# Side-chain swaps in a minibinder against NrgA

The target is NrgA from Pseudomonadota, possibly a single domain of it: MSAVIALAFAADPMARWSLRDAQTYLAVMPDLIRAFGAAAYDSDSADVSEDFGGAALWLPPGVEPDIETLERLIRENADPAILSEVDAIFDAMERYHPKVPHWYLPLIGADPARQGQGIGSALMRHALARCDAEGAAAYLESSNPRNISLYQRHGFDILGTIQAGSSPVVTPMLRPPQPAAR

The starting minibinder has 67 residues: MTLTEFAARRLARIKDRKERRFVVRSFLLASLLAAGGMDPDEYRRLRRFLVDYARENFGDEFNLVRN

In silico complex, binder last:
Amino acid sequence: MSAVIALAFAADPMARWSLRDAQTYLAVMPDLIRAFGAAAYDSDSADVSEDFGGAALWLPPGVEPDIETLERLIRENADPAILSEVDAIFDAMERYHPKVPHWYLPLIGADPARQGQGIGSALMRHALARCDAEGAAAYLESSNPRNISLYQRHGFDILGTIQAGSSPVVTPMLRPPQPAAR
Amino acid sequence: MTLTEFAARRLARIKDRKERRFVVRSFLLASLLAAGGMDPDEYRRLRRFLVDYARENFGDEFNLVRN
Repeated sequence: MSAVIALAFAADPMARWSLRDAQTYLAVMPDLIRAFGAAAYDSDSADVSEDFGGAALWLPPGVEPDIETLERLIRENADPAILSEVDAIFDAMERYHPKVPHWYLPLIGADPARQGQGIGSALMRHALARCDAEGAAAYLESSNPRNISLYQRHGFDILGTIQAGSSPVVTPMLRPPQPAAR
Repeated sequence: MTLTEFAARRLARIKDRKERRFVVRSFLLASLLAAGGMDPDEYRRLRRFLVDYARENFGDEFNLVRN
């Protein structure tokens, strides 16, 4: 299961490194999301704040994305000069991917104009309440170092670091299942 | 062509309402995740267009806010 690989490339700074310009990114994103988890929309796993000031996309346990399509979309739209580095990152992400059932958070973001409003924490609390109710683990890969402390405050532990050639650092993180309230 | 013109053209060609909703949500996600790679004025215009489009076409459903 390598569901996590292509959407890690969708967030800054990975998006800027791999897809180079905003129009290419905008053009590809609907296809990336469809390949990642059209079924995730059917499972009510996309959370958004009022007026789309922030959003989080989750993949529930057992939902399989179309990995081949995700990888193809990145390869077709990335700078050819970095393709071997992209491959190395895909391989490393696969090695970190948990074997236990888990919710996956590939995408969380907030409008820069709304910084300081706690949108990221609110989206995180809302999604993780579901994980806790189900006794499930949560997994993510952070490419934005400013978000690592946010994730740690919500119970995610760093598993390692991934970097190849000129790439940004990607930090795979796992939140173990939390004890159920009695 | 500007990012706003690109988004508007893509949305105008989609007849199926469910597909249009999916694409506008996808564009909104893309703008949040890659804002640092966009010209700030172009980002603000794109966001305003997309939010206004979503309100005008899907406001009764609130599905853009939450499922």

The binder has three helices, and the second makes most of the contact. It lies along a target helix bearing Tyr25, Leu26, Met29 and Pro30, and reaches the target strands around Ala55 and Leu107. Helices 1 and 3 and the C-terminal tail touch the edges of this site. Below, residues belong to the binder unless marked as the target's.

All structures and effects on binding here are computed, not measured, with each call reflecting how a modelled interface was rated. Each variant is built on and compared with the reference, the best design so far.

## Val65Tyr/Arg66Gln

With Val65Tyr/Arg66Gln, predicted binding is about unchanged, so the reference stays. In the tail, Val65 packs and pairs its backbone with target Val48, while Arg66 hydrogen-bonds to target His126. Tyr65 only grazes target Asp47 and Val48, and Gln66 finds no lasting partner. These tail contacts seem to contribute little at this stage.

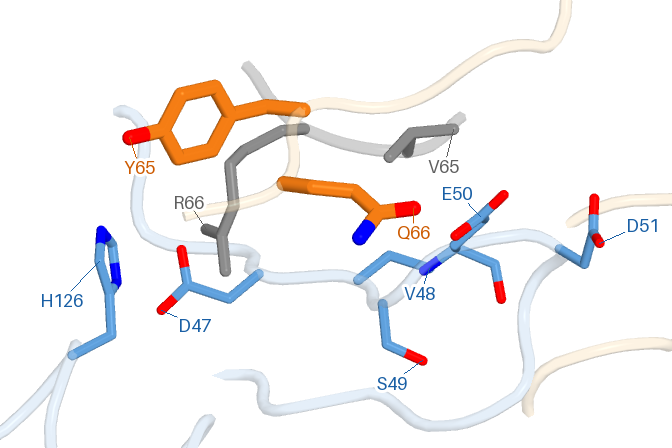
Val65Tyr/Arg66Gln near target Asp47, Val48 and His126, with old side chains gray, new ones orange and target residues blue. Only one of the repeated predictions is pictured each time, with dashes for its possible hydrogen bonds; the discussion ignores those that don't recur across predictions.

## Phe27Val/Arg66Asn

For this binder, Phe27Val/Arg66Asn is predicted to hinder binding severely, and it is dropped. Phe27 in helix 2 normally covers target Leu26 and Pro30, but the variant cannot be placed reliably. Since position 66 has just tolerated losing target His126, the missing aromatic ring is the likelier cause, though neither swap is isolated.

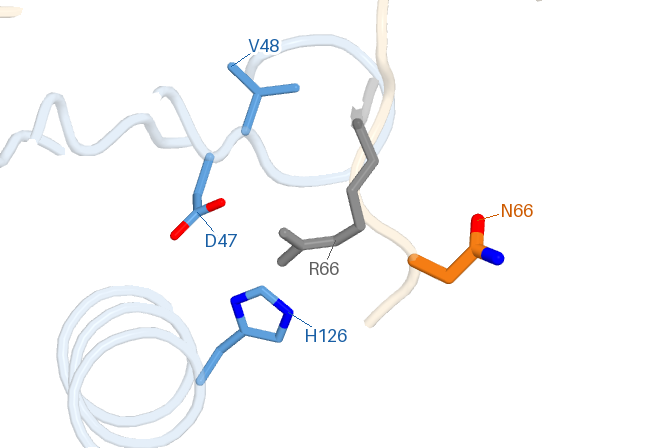
Arg66Asn near target Asp47, Val48 and His126, with the variant laid onto the earlier design's pose.

## Val23Phe/Leu32Ile

Here's the takeaway for Val23Phe/Leu32Ile: predicted binding deteriorates sharply, and the reference stands. In helix 2, Val23 touches target Pro30, and Leu32 lies against target Phe52, Gly54, Ala55 and Gly109 through Asp111. The variant has no dependable bound arrangement to inspect. A bulky ring at 23 or altered branching at 32 could spoil the fit.

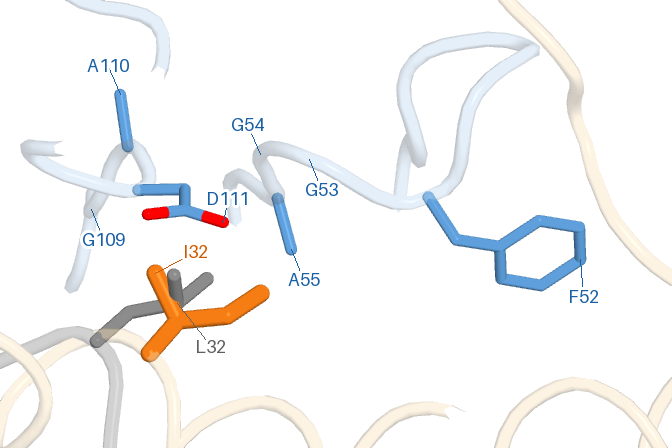
Leu32Ile beside target Phe52 through Ala55 and Gly109 through Asp111.

## Arg66Lys

The computed call on Arg66Lys is roughly unchanged binding, so it is not kept. Lysine preserves the charge but gives up the hydrogen bond to target His126 and merely brushes target Val48. That bond again looks dispensable.

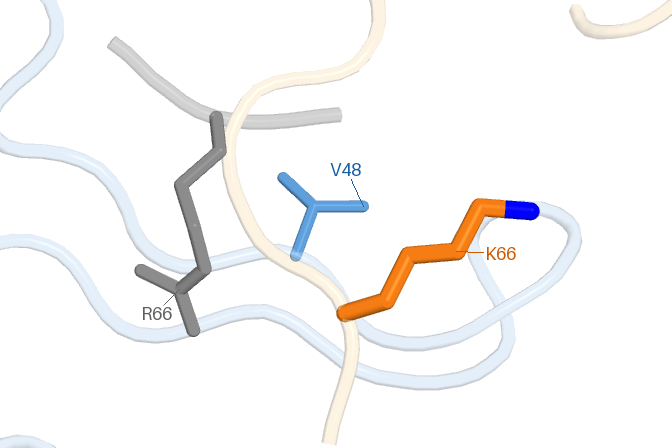
Arg66Lys near target Val48, with the old binder laid onto the new pose.

## Leu32Asn

In this binder, Leu32Asn is expected to hinder binding, so leucine stays. Asn32 keeps target Gly109 and Ala110 but loses target Phe52, Gly54, Ala55 and Asp111. A polar amide is costly to bury and probably covers this glycine- and alanine-rich surface less well than a hydrocarbon does.

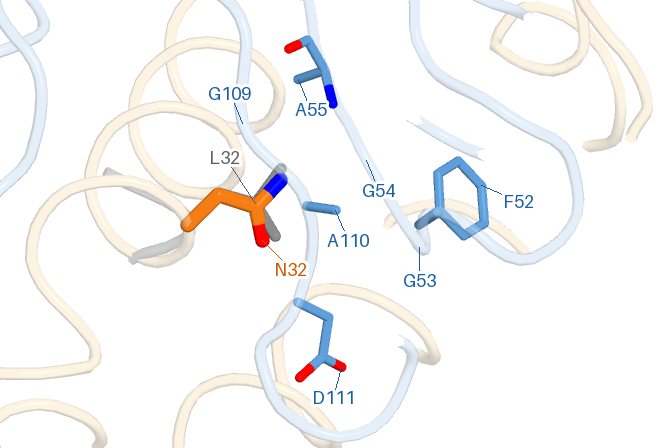
Leu32Asn with target Phe52 through Ala55 and Gly109 through Asp111.

## Leu33Ile

The takeaway for Leu33Ile is that predicted binding improves, making this the new reference. Leu33 in helix 2 touches target Leu107 and shares a backbone hydrogen bond with target Asp12. Ile33 lacks that bond in this model but nestles among target Ala11, Tyr25, Leu107 and Ile108. The two side chains are the same size, so shape is the likely explanation: branching next to the backbone seems to suit this hydrophobic pocket.

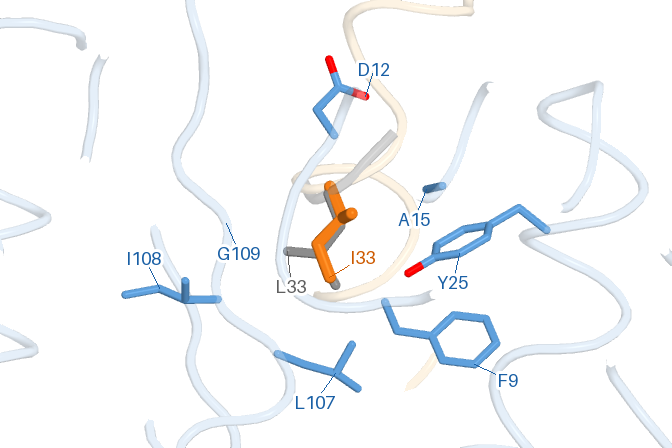
Leu33Ile among target Asp12, Tyr25, Leu107 and Ile108.

## Ala34Ile/Phe58Tyr

Ala34Ile/Phe58Tyr leaves modelled binding about level with the reference, and the pair is not adopted. Ala34 in helix 2 touches target Tyr25, and Ile34 also reaches target Ala22. Met38 loses that same target alanine, so one contact may simply replace another. Position 58 in helix 3 makes no lasting target contact with either ring.

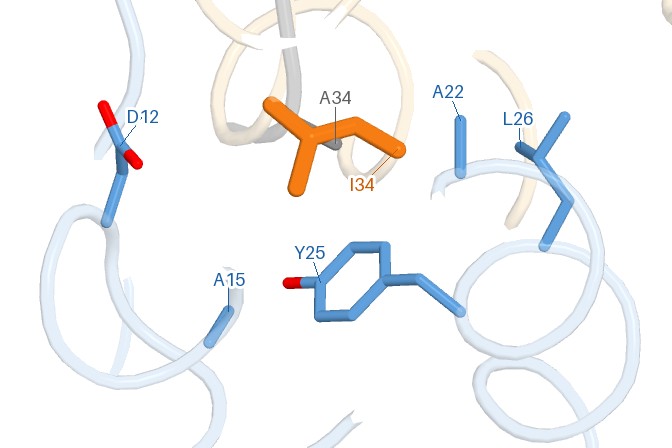
Ala34Ile near target Ala22, Tyr25 and Leu26.

## Arg25Phe/Ala35Gly

For this binder, Arg25Phe/Ala35Gly is predicted to help binding, and both helix 2 swaps carry forward. Arg25 hydrogen-bonds to and leans on target Tyr41, whereas Phe25 settles onto target Ala46 and Val48. Removing the methyl at 35 leaves only a glancing contact with target Pro112. Covering a nonpolar strand surface with a ring is a plausible source of the gain, but the swaps are not tested separately.

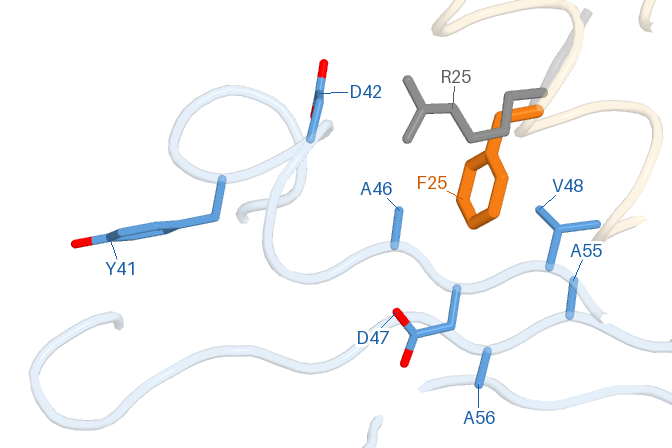
Arg25Phe beside target Tyr41, Ala46 and Val48.

## Phe22Leu/Ala34Ile

Here's the takeaway for Phe22Leu/Ala34Ile: computed binding improves, and the pair joins the reference. Phe22 in helix 2 contacts target Pro30, Ile33 and Arg34. The smaller Leu22 exchanges target Ile33 for packing and a backbone hydrogen bond with target Tyr41, to which Arg21 now also bonds. Ile34 again spans target Ala22 and Tyr25. Because Ala34Ile brought no gain in its earlier pairing, leucine may matter more, although the background has changed too.

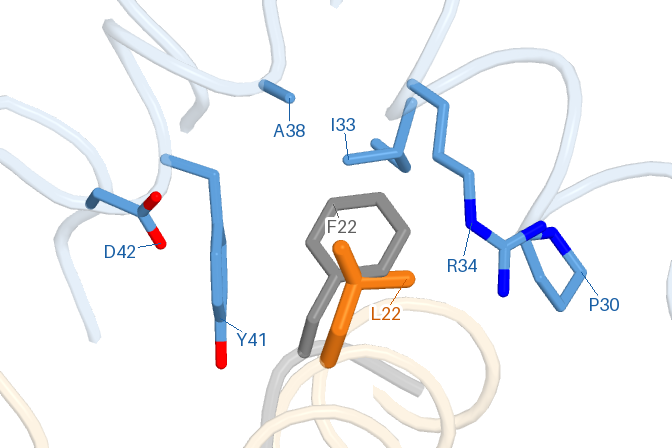
Phe22Leu near target Pro30, Ile33, Arg34 and Tyr41.

## Leu22Phe/Leu29Phe

With Leu22Phe/Leu29Phe, predicted binding is weakened relative to the reference, so both leucines stay. Leu29 in helix 2 rests on target Ala55, Leu107 and Ile108, and Phe29 adds target Ile33, Ala56 and Leu57. However, Phe22 loses the backbone hydrogen bond to target Tyr41, Arg21 stops packing there, and binder Ile33 loses target Leu107. The larger rings may touch more of the target while displacing their neighbors.

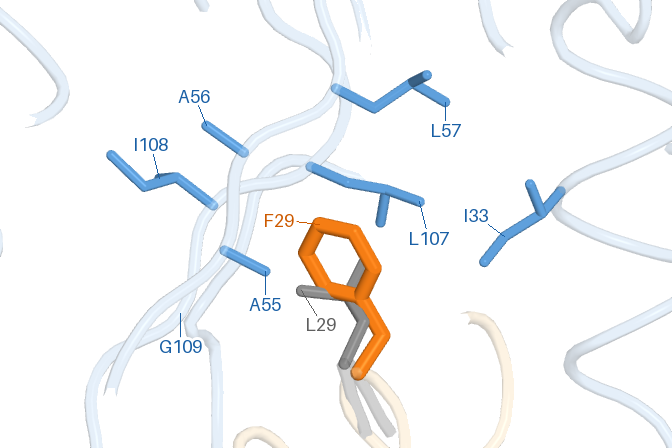
Leu29Phe among target Ile33, Ala55 through Leu57, Leu107 and Ile108.

## Leu46Pro/Arg55Glu

In this binder, Leu46Pro/Arg55Glu is expected to hinder binding badly, and it is discarded. The contacts explain little: Leu46 only skims target Leu26, Pro46 has no steady partner, and Glu55 rests on target Phe52 as arginine did. Proline may disrupt helix 3, and the charge reversal near target Glu50 and Asp51 could also hurt.

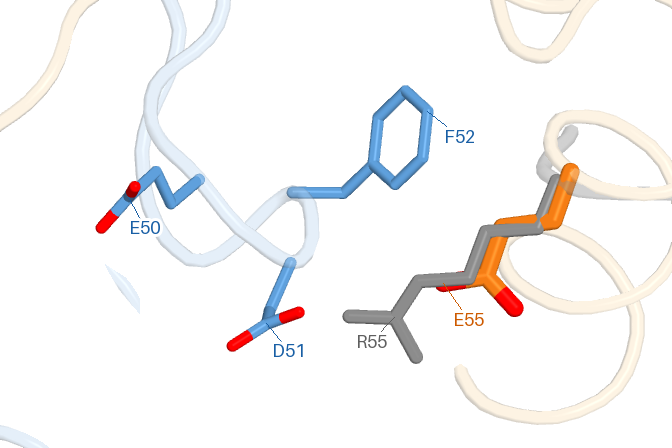
Arg55Glu beside target Glu50, Asp51 and Phe52.

## Ser26Val

The takeaway for Ser26Val is that modelled binding deteriorates, so serine stays. Ser26 in helix 2 sits against target Met29 and Pro30. Valine keeps both and adds target Ile33, but Leu22 loses target Pro30 and Arg34, and Arg21 loses its backbone hydrogen bond to target Tyr41. The extra bulk probably wedges the facing helices apart.

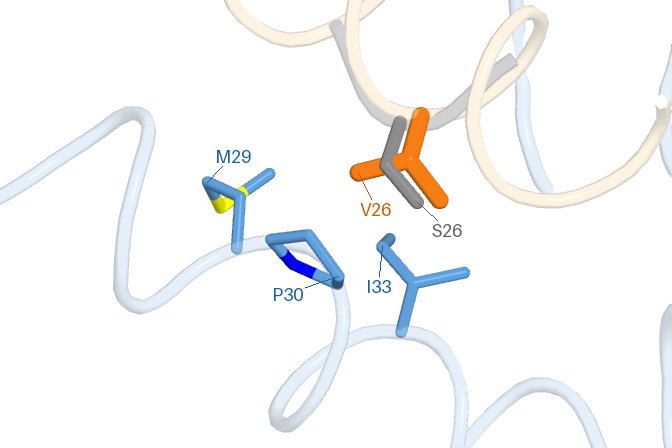
Ser26Val against target Met29, Pro30 and Ile33.

## Phe58Tyr

For Phe58Tyr alone, the computed call is essentially unchanged binding, and the reference stays. Neither ring steadily touches the target, so the added hydroxyl presumably has nothing to offer the interface.

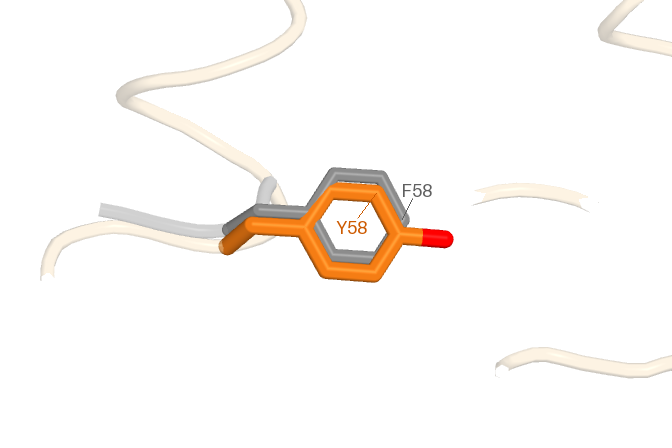
Phe58Tyr, with no target residue close enough to draw.

## Leu64Ile/Arg66Lys

For this binder, Leu64Ile/Arg66Lys is predicted to be about neutral, and it is not kept. Leu64 touches target Val48 and Glu50, while Ile64 keeps only the glutamate. Lys66 rests against target Glu50, as Arg66 now does. The tail appears to accommodate these conservative swaps.

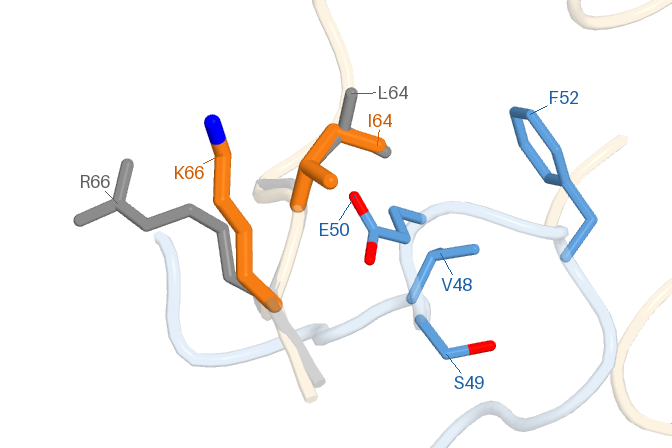
Leu64Ile/Arg66Lys near target Val48, Ser49, Glu50 and Phe52.

## Phe25Lys/Ile34Ala

Here's the takeaway for Phe25Lys/Ile34Ala: predicted binding deteriorates greatly, and the pair is dropped. Lys25 still touches target Ala46 and Val48 and even forms a salt bridge with target Asp44. But both it and Arg21 lose target Tyr41, and Ala34 no longer reaches target Ala22. The new charge pair apparently cannot make up for these losses, though each swap's share is unknown.

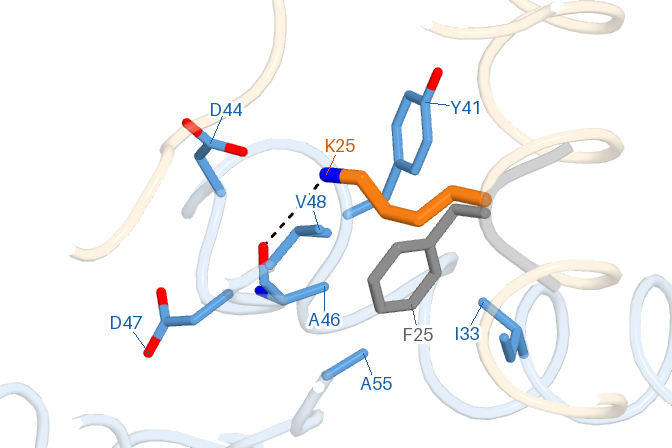
Phe25Lys among target Tyr41, Asp44, Ala46 and Val48.

## Ile33Leu/Val65Thr

With Ile33Leu/Val65Thr, modelled binding is weaker than in the reference, which stays. Binder Ile33 now contacts target Asp12, Tyr25, Leu107 and Ile108, and leucine retains only the tyrosine. Thr65 preserves backbone pairing with target Val48 and Glu50 but loses valine's packing against target Ala122 and Leu123. The result fits the earlier preference for isoleucine at 33, although the more polar tail may contribute.

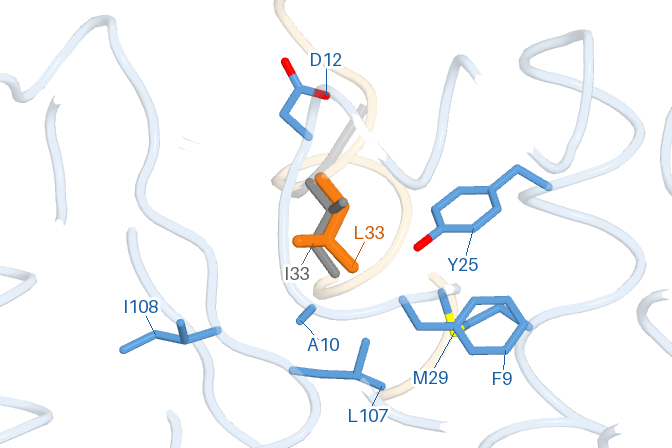
Ile33Leu among target Asp12, Tyr25, Leu107 and Ile108.

## Gly37Ala/Arg47Met

In this binder, Gly37Ala/Arg47Met is expected to be roughly binding-neutral, so neither swap carries forward. At the end of helix 2, Ala37 packs against target Arg16, which glycine hardly reaches. In helix 3, Met47 gives up arginine's hydrogen bond to the backbone of target Phe52. The effects may cancel, or both may be small.

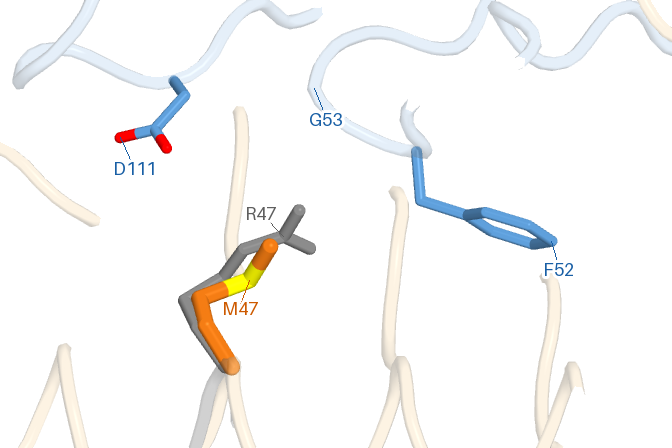
Arg47Met near target Phe52, Gly53 and Asp111.

## Leu32Val/Phe62Met

The takeaway for Leu32Val/Phe62Met is that predicted binding holds about steady, leaving the reference in place. Val32 keeps target Gly109 through Asp111 but loses target Gly53 through Ala55. In the tail, Met62 keeps target Val48 and loses target Phe52. Valine sheds contacts much as asparagine did, so polarity may have been asparagine's real problem, though the second swap and newer background blur the comparison.

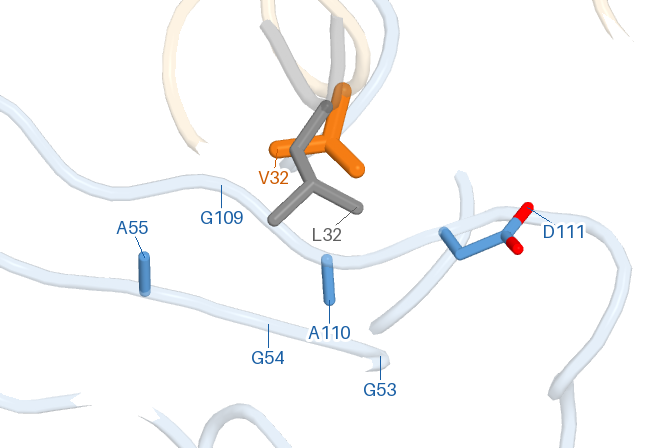
Leu32Val beside target Gly53 through Ala55 and Gly109 through Asp111.

## The final design and what NrgA wants

The best design comes from the Phe22Leu/Ala34Ile variant. It carries Phe22Leu/Arg25Phe/Leu33Ile/Ala34Ile/Ala35Gly, has a confidently modelled interface, and is predicted to bind far better than the start.

Final sequence: MTLTEFAARRLARIKDRKERRLVVFSFLLASLIIGGGMDPDEYRRLRRFLVDYARENFGDEFNLVRN

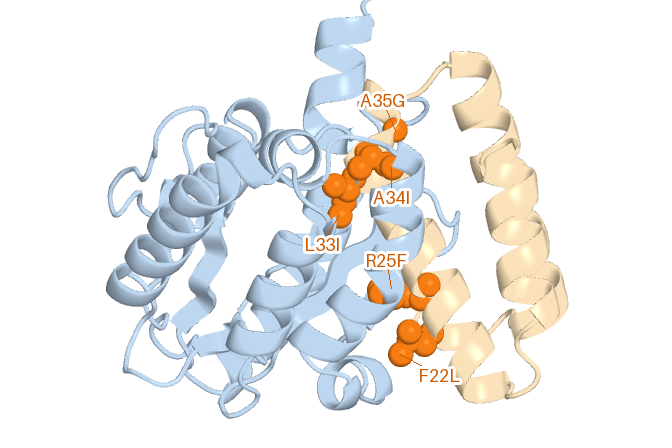
The whole final complex, with the target pale blue, the binder pale orange and side chains that differ from the start as orange spheres.

The predictions favor a closely fitted, mostly hydrophobic face on helix 2. The clearest preference is for isoleucine at 33, against target Tyr25, Leu107 and Ile108. Paired swaps support Phe25 over target Tyr41, Ala46 and Val48, Leu22 beside target Pro30 and Tyr41, and Leu29 on the target strands. Ile34 and Gly35 are compatible, with no separate benefit shown. Position 26 does better with small serine than with valine, and position 32 appears to want a nonpolar side chain.

Around that core, the model places salt bridges from Lys18 to target Asp42 and from Glu19 to target Arg34, neither tested by a swap. Helix 3 covers target Phe52, and the fairly tolerant tail pairs its backbone with target Val48 and Glu50.

The predictions argue against added bulk at 26 and a polar amide at 32. With less certainty about the individual culprit, they also disfavor phenylalanine at 22, 23 or 29, loss of the rings at 25 or 27, and proline at 46 combined with glutamate at 55. They favor side chains that fill their own space while leaving neighboring contacts intact.